# Nanobody mutations at a thioredoxin interface

Target, thioredoxin: MALIHATQEDFEKIASTNEVVVVDFWATWCGPCRAFGPIFEQVSAKFEDVPFVKVDIDQSPDLASAAAIKAVPTVMVIKRGDVIYRQAGALLPADLEDLVNQAKAYDPSKDDENNKDDEGDSVSE

Starting nanobody (VHH): QLQLVESGGGLVQAGGSMRLSCAASRNIFFNVVGWHRQAPGKQRELVAKIVISGTDYADSVKGRFTISRDNTKNTVYLQMNSLKVEDTAVYYCAASDLPGGRTYWGQGTQVTVSS

Backbone model:
Amino acid sequence: MALIHATQEDFEKIASTNEVVVVDFWATWCGPCRAFGPIFEQVSAKFEDVPFVKVDIDQSPDLASAAAIKAVPTVMVIKRGDVIYRQAGALLPADLEDLVNQAKAYDPSKDDENNKDDEGDSVSE
Amino acid sequence: QLQLVESGGGLVQAGGSMRLSCAASRNIFFNVVGWHRQAPGKQRELVAKIVISGTDYADSVKGRFTISRDNTKNTVYLQMNSLKVEDTAVYYCAASDLPGGRTYWGQGTQVTVSS
């Protein structure tokens, strides 16, 4: 089921019961969002184990602020509670599919080792 | 543009408890937020982290420390129980920005555990 309108409480539940979550931040006044919506829904049908969640930034301004949304549409991917992708702009169906497949394959335990330089303040890297 | 301010540190006797707070200047619901500590002569180490769906802890503090958050106050807490002298360190709050960003750090708060 792709079309879930979510609050912060909904996100905690969804993120705790699903390994990968894909989010479309959108608005009713946004023309490109209306074009992207069908693509988002179409791709969601290929990933029954991945919730595709829509967040209306006007109805959930707290979520929009938390995600630092500055433009719509913005696509965000969460894996095991970590935001691993956030970028403004609609995606083509193939690019969205590739993004979801990469997210499913991504290993966060390897990320801890690869990202130590980014999270640490050490110059010794 | 994210500011983090730690508070709650100080002097405490071994076996005691202390709660640290990290107040953020904006909503950090989606950020990875962690408490790190740096003891004299040691490298900074992650102590606890919180994400949307859960928490994780260093082995040395597991069962004694609890990270939590209050999203209505944009604040993350570290409850420290059963404190040991080896827990003495400067404790830093850190929030990783969303992808493509940097890590934001607070100024640190001293925790001193006396025997």

The site combined the target's helical segments around Phe11 and Ala66 with strand residues including Met76, Ile78 and Val83. This largely hydrophobic surface was bordered by Glu12, Asp82, Arg86 and the Arg80–Gly81 loop. The starting nanobody set Phe29 and Phe30 of CDR1 against the helices, CDR2 beside the loop, and Leu98 and Pro99 of CDR3 along the Val83 strand.

All structures and binding outcomes here were predicted, not measured. Residues are numbered sequentially along each chain, without an antibody scheme. Each candidate was made from, and compared with, the best design at that point, called the parent.

## Val51 to Ile and Ile52 to Phe

Predicted affinity decreased sharply with Val51 to Ile and Ile52 to Phe. In the parent, Val51 rested on the target's Gly81, and Ile52 on its Glu12, Ala15 and Ile78. The candidate could not be placed reliably. Both side chains grew, which suggested crowding, though either could have been responsible.

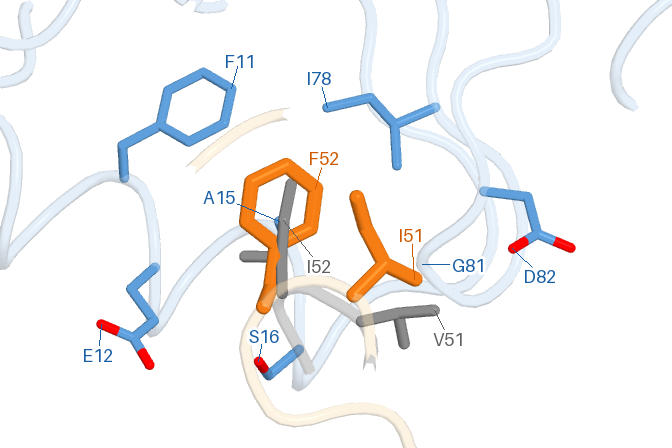
Val51 to Ile and Ile52 to Phe, with old side chains gray, new ones orange, and target residues including Ala15, Ile78 and Gly81 blue. Only one of the repeated predictions is pictured each time, with dashes for its possible hydrogen bonds; the text follows the consensus of the predictions, so the two can differ.

## Phe30 to Leu and Ile52 to Asn

The calculation strongly disfavored Phe30 to Leu with Ile52 to Asn. The binder's Phe30 had reached target residues Phe11, Phe25, Leu63, Ala66, Ala67, Met76, Ile78 and Val83. No dependable complex emerged. Leucine may have underfilled that pocket, while asparagine brought a polar amide toward the target's Ala15 and Ile78.

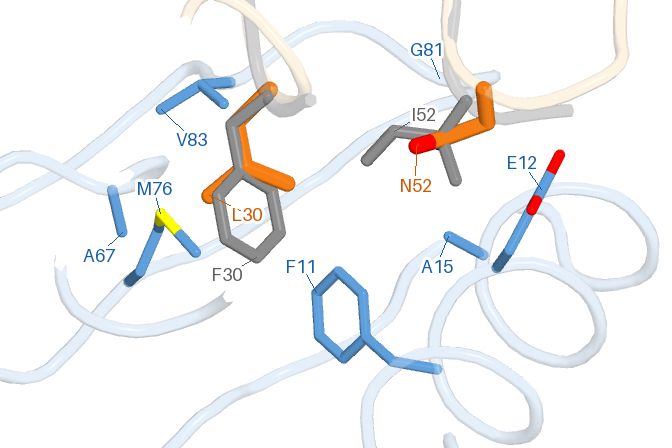
Phe30 to Leu and Ile52 to Asn near target Phe11, Ala15, Met76 and Val83.

## Phe29 to Ala

Phe29 to Ala underperformed badly in silico. The ring had lain against the target's Gln8, Phe11, Glu12 and Leu63, and without it the binding mode became uncertain. A methyl group probably could not bridge the two helices as the ring had.

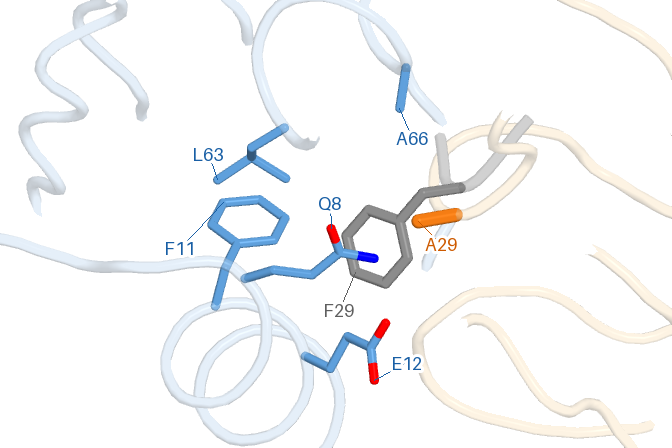
Phe29 to Ala beside target Gln8, Phe11, Glu12 and Leu63.

## Val51 to Tyr and Ile52 to Phe

Val51 to Tyr with Ile52 to Phe was far inferior by the score. Aromatic rings replaced the aliphatic groups that had met the target's Gly81, Ala15 and Ile78, and no convincing arrangement resulted. Excess bulk was again plausible, although Phe52 was never tested alone.

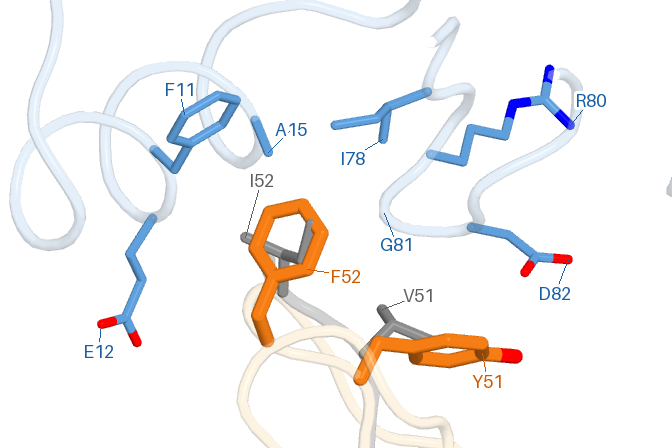
Val51 to Tyr and Ile52 to Phe with target Ala15, Ile78, Arg80 and Gly81.

## Phe29 to Leu and Ser53 to Arg

Together, Phe29 to Leu and Ser53 to Arg were expected to hurt binding greatly. The binder gave up its ring against target Phe11, along with a serine that touched target Ala15 and hydrogen-bonded to the Arg80 backbone. With no trustworthy pose, lost packing could not be distinguished from a poor arginine fit.

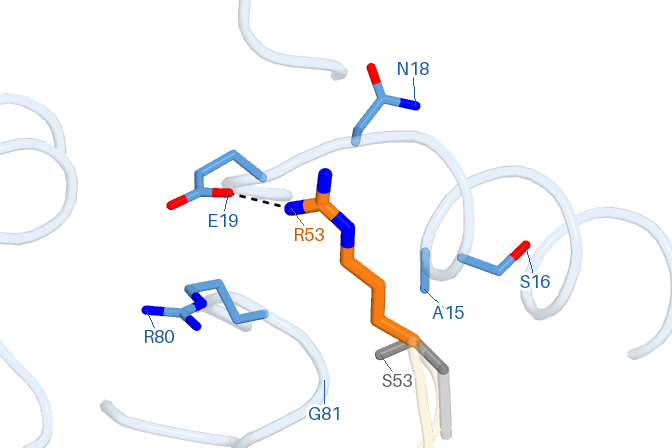
Ser53 to Arg near target Ala15, Ser16, Arg80 and Gly81.

## Asn27 to Phe

Asn27 to Phe caused a large decrease in predicted affinity. The asparagine had hydrogen-bonded to the target's Gln8 and Asp62 backbone while touching Ala66. The mutant had no well-defined placement, perhaps because a large nonpolar ring suited this partly polar edge poorly.

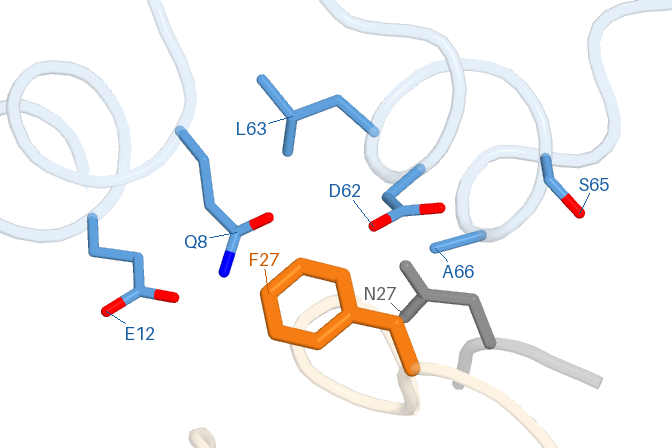
Asn27 to Phe beside target Gln8, Asp62 and Ala66.

## Val51 to Tyr and Leu98 to Met

The candidate carrying Val51 to Tyr and Leu98 to Met was heavily disfavored by the calculation. Val51 had met the target's Gly81, and Leu98 its Ala67, Val83 and Arg86. The new complex was too uncertain to interpret. Tyrosine's bulk or methionine's longer, more flexible chain could have disturbed the fit.

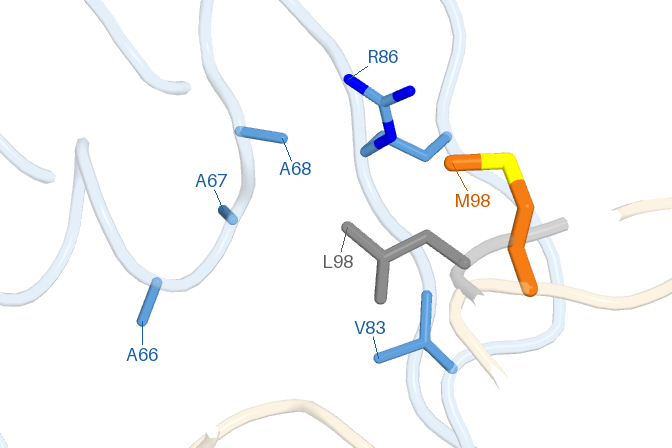
Leu98 to Met, laid onto the parent's pose, near target Ala67, Val83 and Arg86.

## Asn27 to Ser and Ile52 to Val

Predicted affinity increased with Asn27 to Ser and Ile52 to Val, and this candidate became the parent. Ser27 still touched target Ala66 but lost asparagine's hydrogen bonds. Val52 kept the target's Glu12 and Ala15 and exchanged Ile78 for Gly81. Elsewhere, Phe29 gained target Ala66 and Phe30 lost target Phe25. A smaller residue at 52 may have seated CDR2 more comfortably, but neither mutation was isolated.

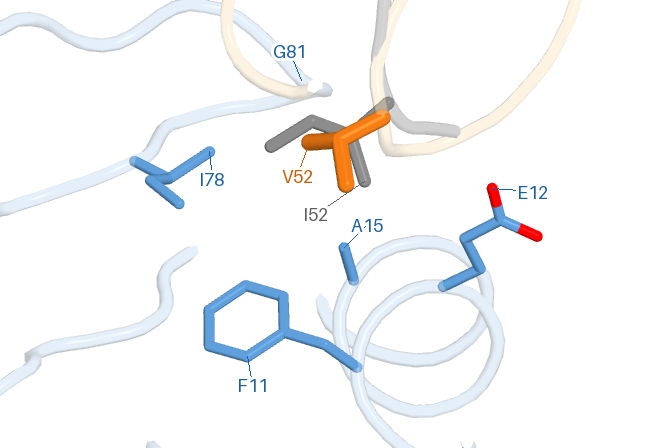
Ile52 to Val among target Glu12, Ala15, Ile78 and Gly81.

## Ser27 to Asn and Val32 to Ala

Ser27 to Asn with Val32 to Ala outperformed the parent in silico, and both were carried forward alongside Val52. Asn27 recovered its hydrogen bond to the target's Asp62 backbone, while residue 32 only grazed target Asp82 before and after.

The pose shifted: the binder's Lys49 formed a salt bridge with Asp82, and Phe30 regained target Phe25. Phe29 lost target Ala66, and Val52 lost target Glu12 and Gly81. The smaller alanine may have permitted this reseating, though its contribution could not be separated from asparagine's.

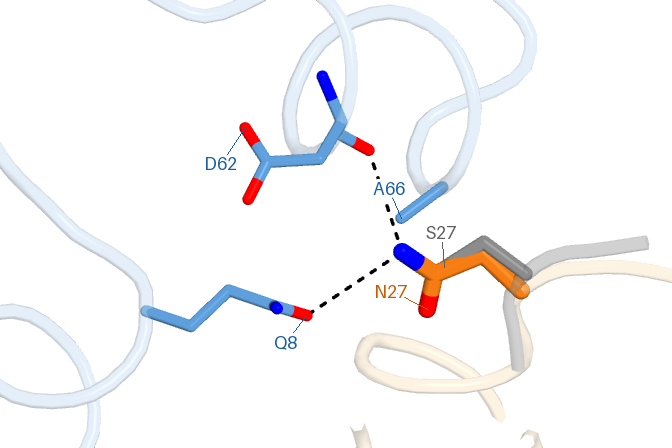
Ser27 to Asn with target Gln8, Asp62 and Ala66.

## Leu98 to Asp

Leu98 to Asp was inferior by the score. Leucine had contacted the target's Ala67, Val83 and Arg86, and its backbone had hydrogen-bonded to Arg86. Aspartate traded all of this for a salt bridge to that arginine, while Val52 regained target Glu12 and Gly81. The charge pair apparently did not repay the lost nonpolar packing and hydrogen bond.

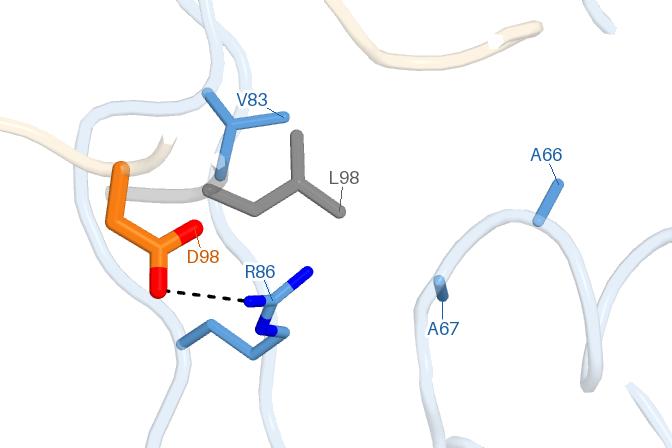
Leu98 to Asp beside target Ala67, Val83 and Arg86.

## Phe29 to His and Thr103 to Lys

Phe29 to His and Thr103 to Lys decreased predicted affinity steeply. Phe29 had covered the target's Phe11 and Leu63, whereas Thr103 had no consistent contact. The candidate found no reliable pose. The smaller, more polar histidine was the likelier cause, but an effect of lysine remained possible.

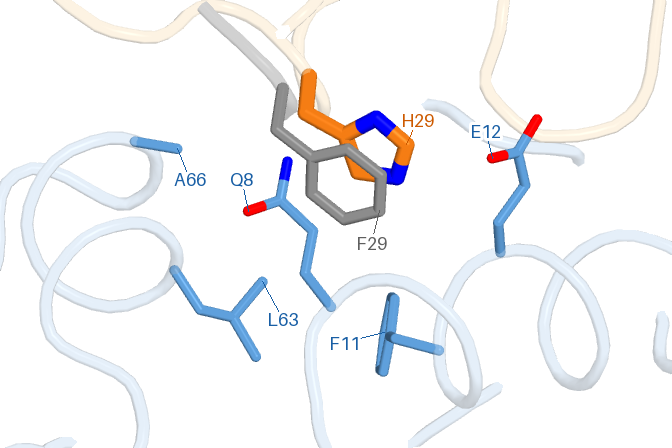
Phe29 to His near target Gln8, Phe11, Glu12 and Leu63.

## Phe30 to Tyr and Lys49 to Asn

Phe30 to Tyr with Lys49 to Asn underperformed by a wide margin in silico. One mutation added a hydroxyl to the ring lodged among target Phe11, Leu63 and Met76, and the other removed the charge paired with target Asp82. Either could explain why no credible complex was obtained.

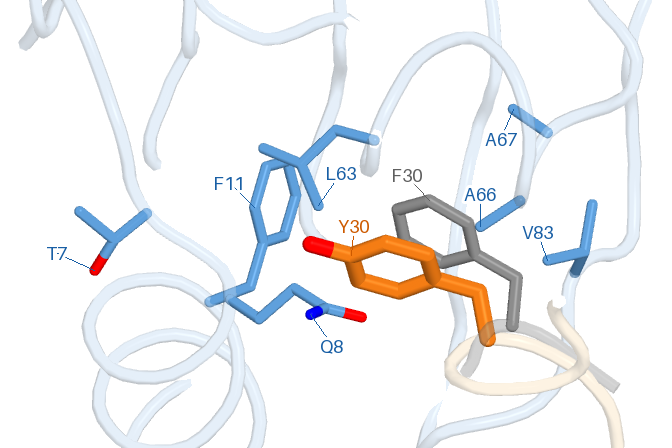
Phe30 to Tyr, overlaid on the parent's pose, with target Phe11, Leu63, Ala67 and Val83.

## Asn27 to Tyr and Ser96 to Asp

The calculation strongly disfavored Asn27 to Tyr with Ser96 to Asp. Asn27 had bonded to the target's Asp62 backbone, while Ser96 had no stable partner. Placement became uncertain, as it had with phenylalanine at 27. This was consistent with a poor fit for rings there, although the new charge might also have contributed.

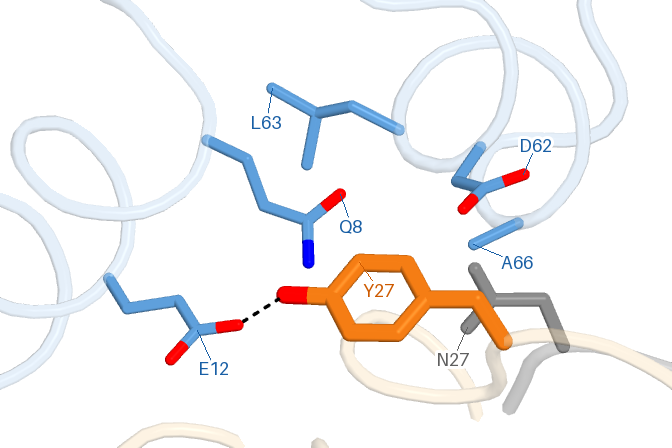
Asn27 to Tyr beside target Gln8, Asp62 and Ala66.

## Ser53 to Thr

Ser53 to Thr was expected to hurt binding. Serine had touched target Ala15 and hydrogen-bonded to the backbones of Arg80 and Gly81. Threonine added packing against the target's Ser16 and Gly81 but lost the Gly81 hydrogen bond, and the binder's Val52 came away from Ala15. The extra methyl group seemingly disturbed a close fit.

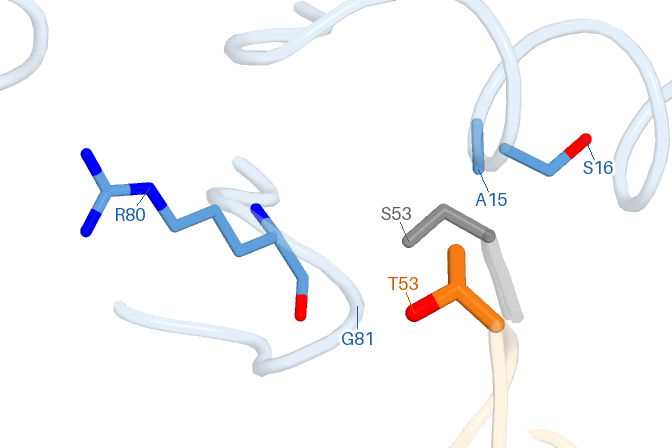
Ser53 to Thr among target Ala15, Ser16, Arg80 and Gly81.

## Phe29 to Ile and Val52 to Trp

By the score, Phe29 to Ile with Val52 to Trp was greatly inferior. It removed the ring lying on target Phe11 and put a very large side chain where valine had met target Ala15. No dependable structure resulted, plausibly through too little volume at one position, too much at the other, or both.

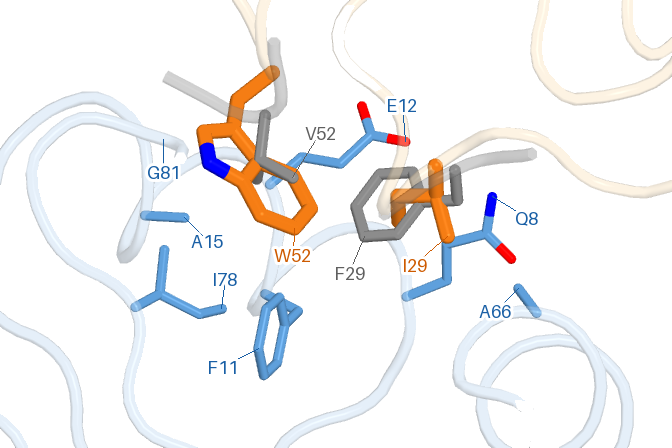
Phe29 to Ile and Val52 to Trp near target Phe11, Glu12, Ala15 and Ile78.

## Gly100 to Ala

Gly100 to Ala was favored by the calculation and became part of the parent. Glycine had made no lasting contact, whereas Ala100 formed a backbone-to-backbone hydrogen bond with target Val83. Alanine restricts backbone motion, so it may have held CDR3 in a shape suited to pairing with the strand.

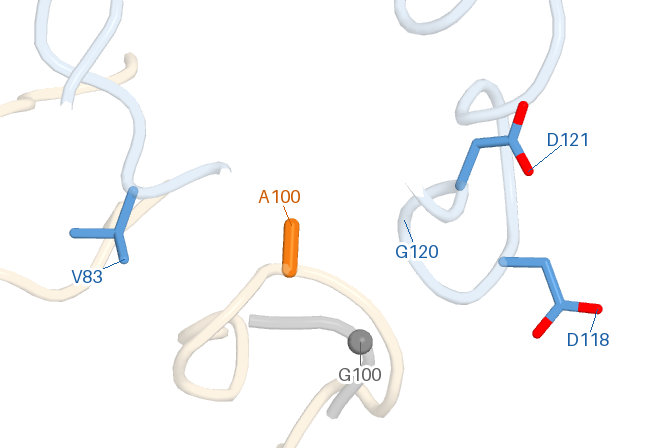
Gly100 to Ala with target Val83, Asp118, Gly120 and Asp121.

## Ser53 to Asp and Ala100 to Asp

A large decrease in predicted affinity followed Ser53 to Asp and Ala100 to Asp. Both original residues had bonded to the target's backbone, Ser53 at Arg80 and Gly81, and Ala100 at Val83. The candidate could not be positioned with confidence. Carboxylates are costly to strip of water and may have suited such close approaches poorly.

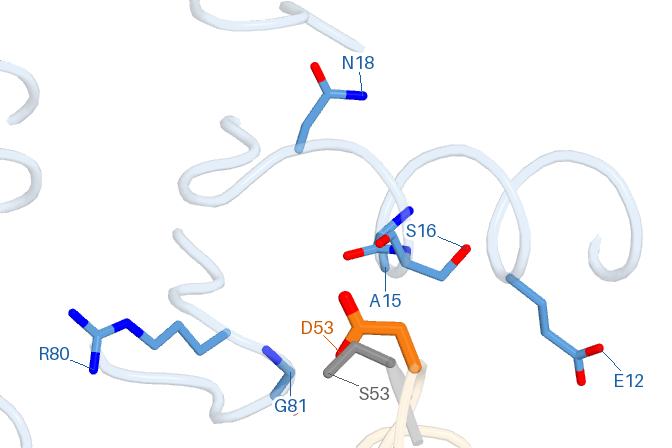
Ser53 to Asp, laid onto the parent's pose, near target Ala15, Arg80 and Gly81.

## Lys49 to Asn and Val51 to Glu

Lys49 to Asn with Val51 to Glu severely underperformed in silico. The nanobody adopted a different pose, losing the salt bridge to target Asp82 and valine's contact with target Gly81. Asn49 had no consistent partner, and Glu51 merely brushed target Gln87. Removing a positive charge and adding a negative one near Asp82 may have made the original orientation unfavorable.

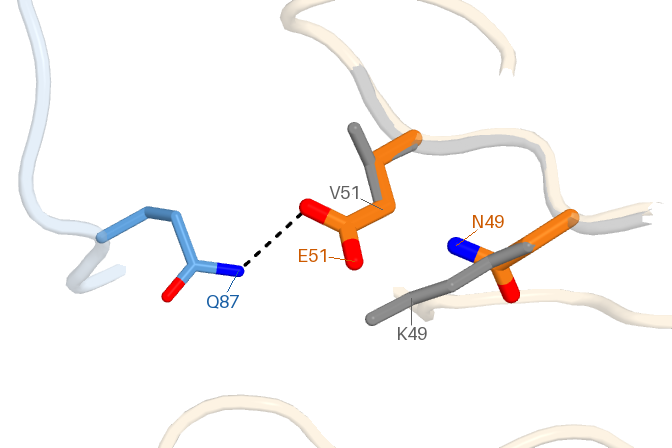
Lys49 to Asn and Val51 to Glu, with the parent laid onto the new pose and target Gln87 drawn.

## The best design and what the predictions favored

The best design of the series carried Val32 to Ala, Ile52 to Val and Gly100 to Ala. It far outperformed the start in silico, and its interface was predicted with confidence.

Its sequence: QLQLVESGGGLVQAGGSMRLSCAASRNIFFNAVGWHRQAPGKQRELVAKIVVSGTDYADSVKGRFTISRDNTKNTVYLQMNSLKVEDTAVYYCAASDLPAGRTYWGQGTQVTVSS

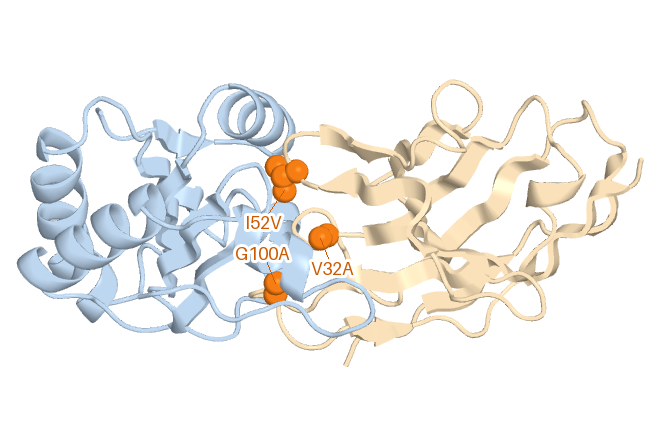
The whole complex, with the target pale blue, the binder pale orange, and side chains differing from the start as orange spheres.

In CDR1, the predictions favored phenylalanine at both 29 and 30, covering the hydrophobic surface around the target's Phe11 and Leu63. The evidence was most direct at 29, since 30 was changed only in pairs. Position 27 accommodated the small polar residues asparagine and serine, and alanine at 32 accompanied an improved pose.

In CDR2, they favored compact residues: valine at 51 and 52, and serine at 53 to bond with the target's Arg80–Gly81 backbone. Positive side chains complemented the acidic rim, with the binder's Lys49 meeting target Asp82 and framework Arg69 meeting target Glu12, although Arg69 was never varied.

In CDR3, the favored arrangement placed nonpolar Leu98 and the unvaried Pro99 along the target's Val83 strand. Backbone hydrogen bonds ran from Ala100 to target Val83 and from Gly101 to target Gly120.

Single mutations argued against removing the ring at 29, adding one at 27, branching the side chain at 53 or placing an acid at 98. With the weaker evidence of paired mutations, the predictions also discouraged replacing Phe30, enlarging 51 or 52, removing Lys49 and adding acidic residues to CDR2.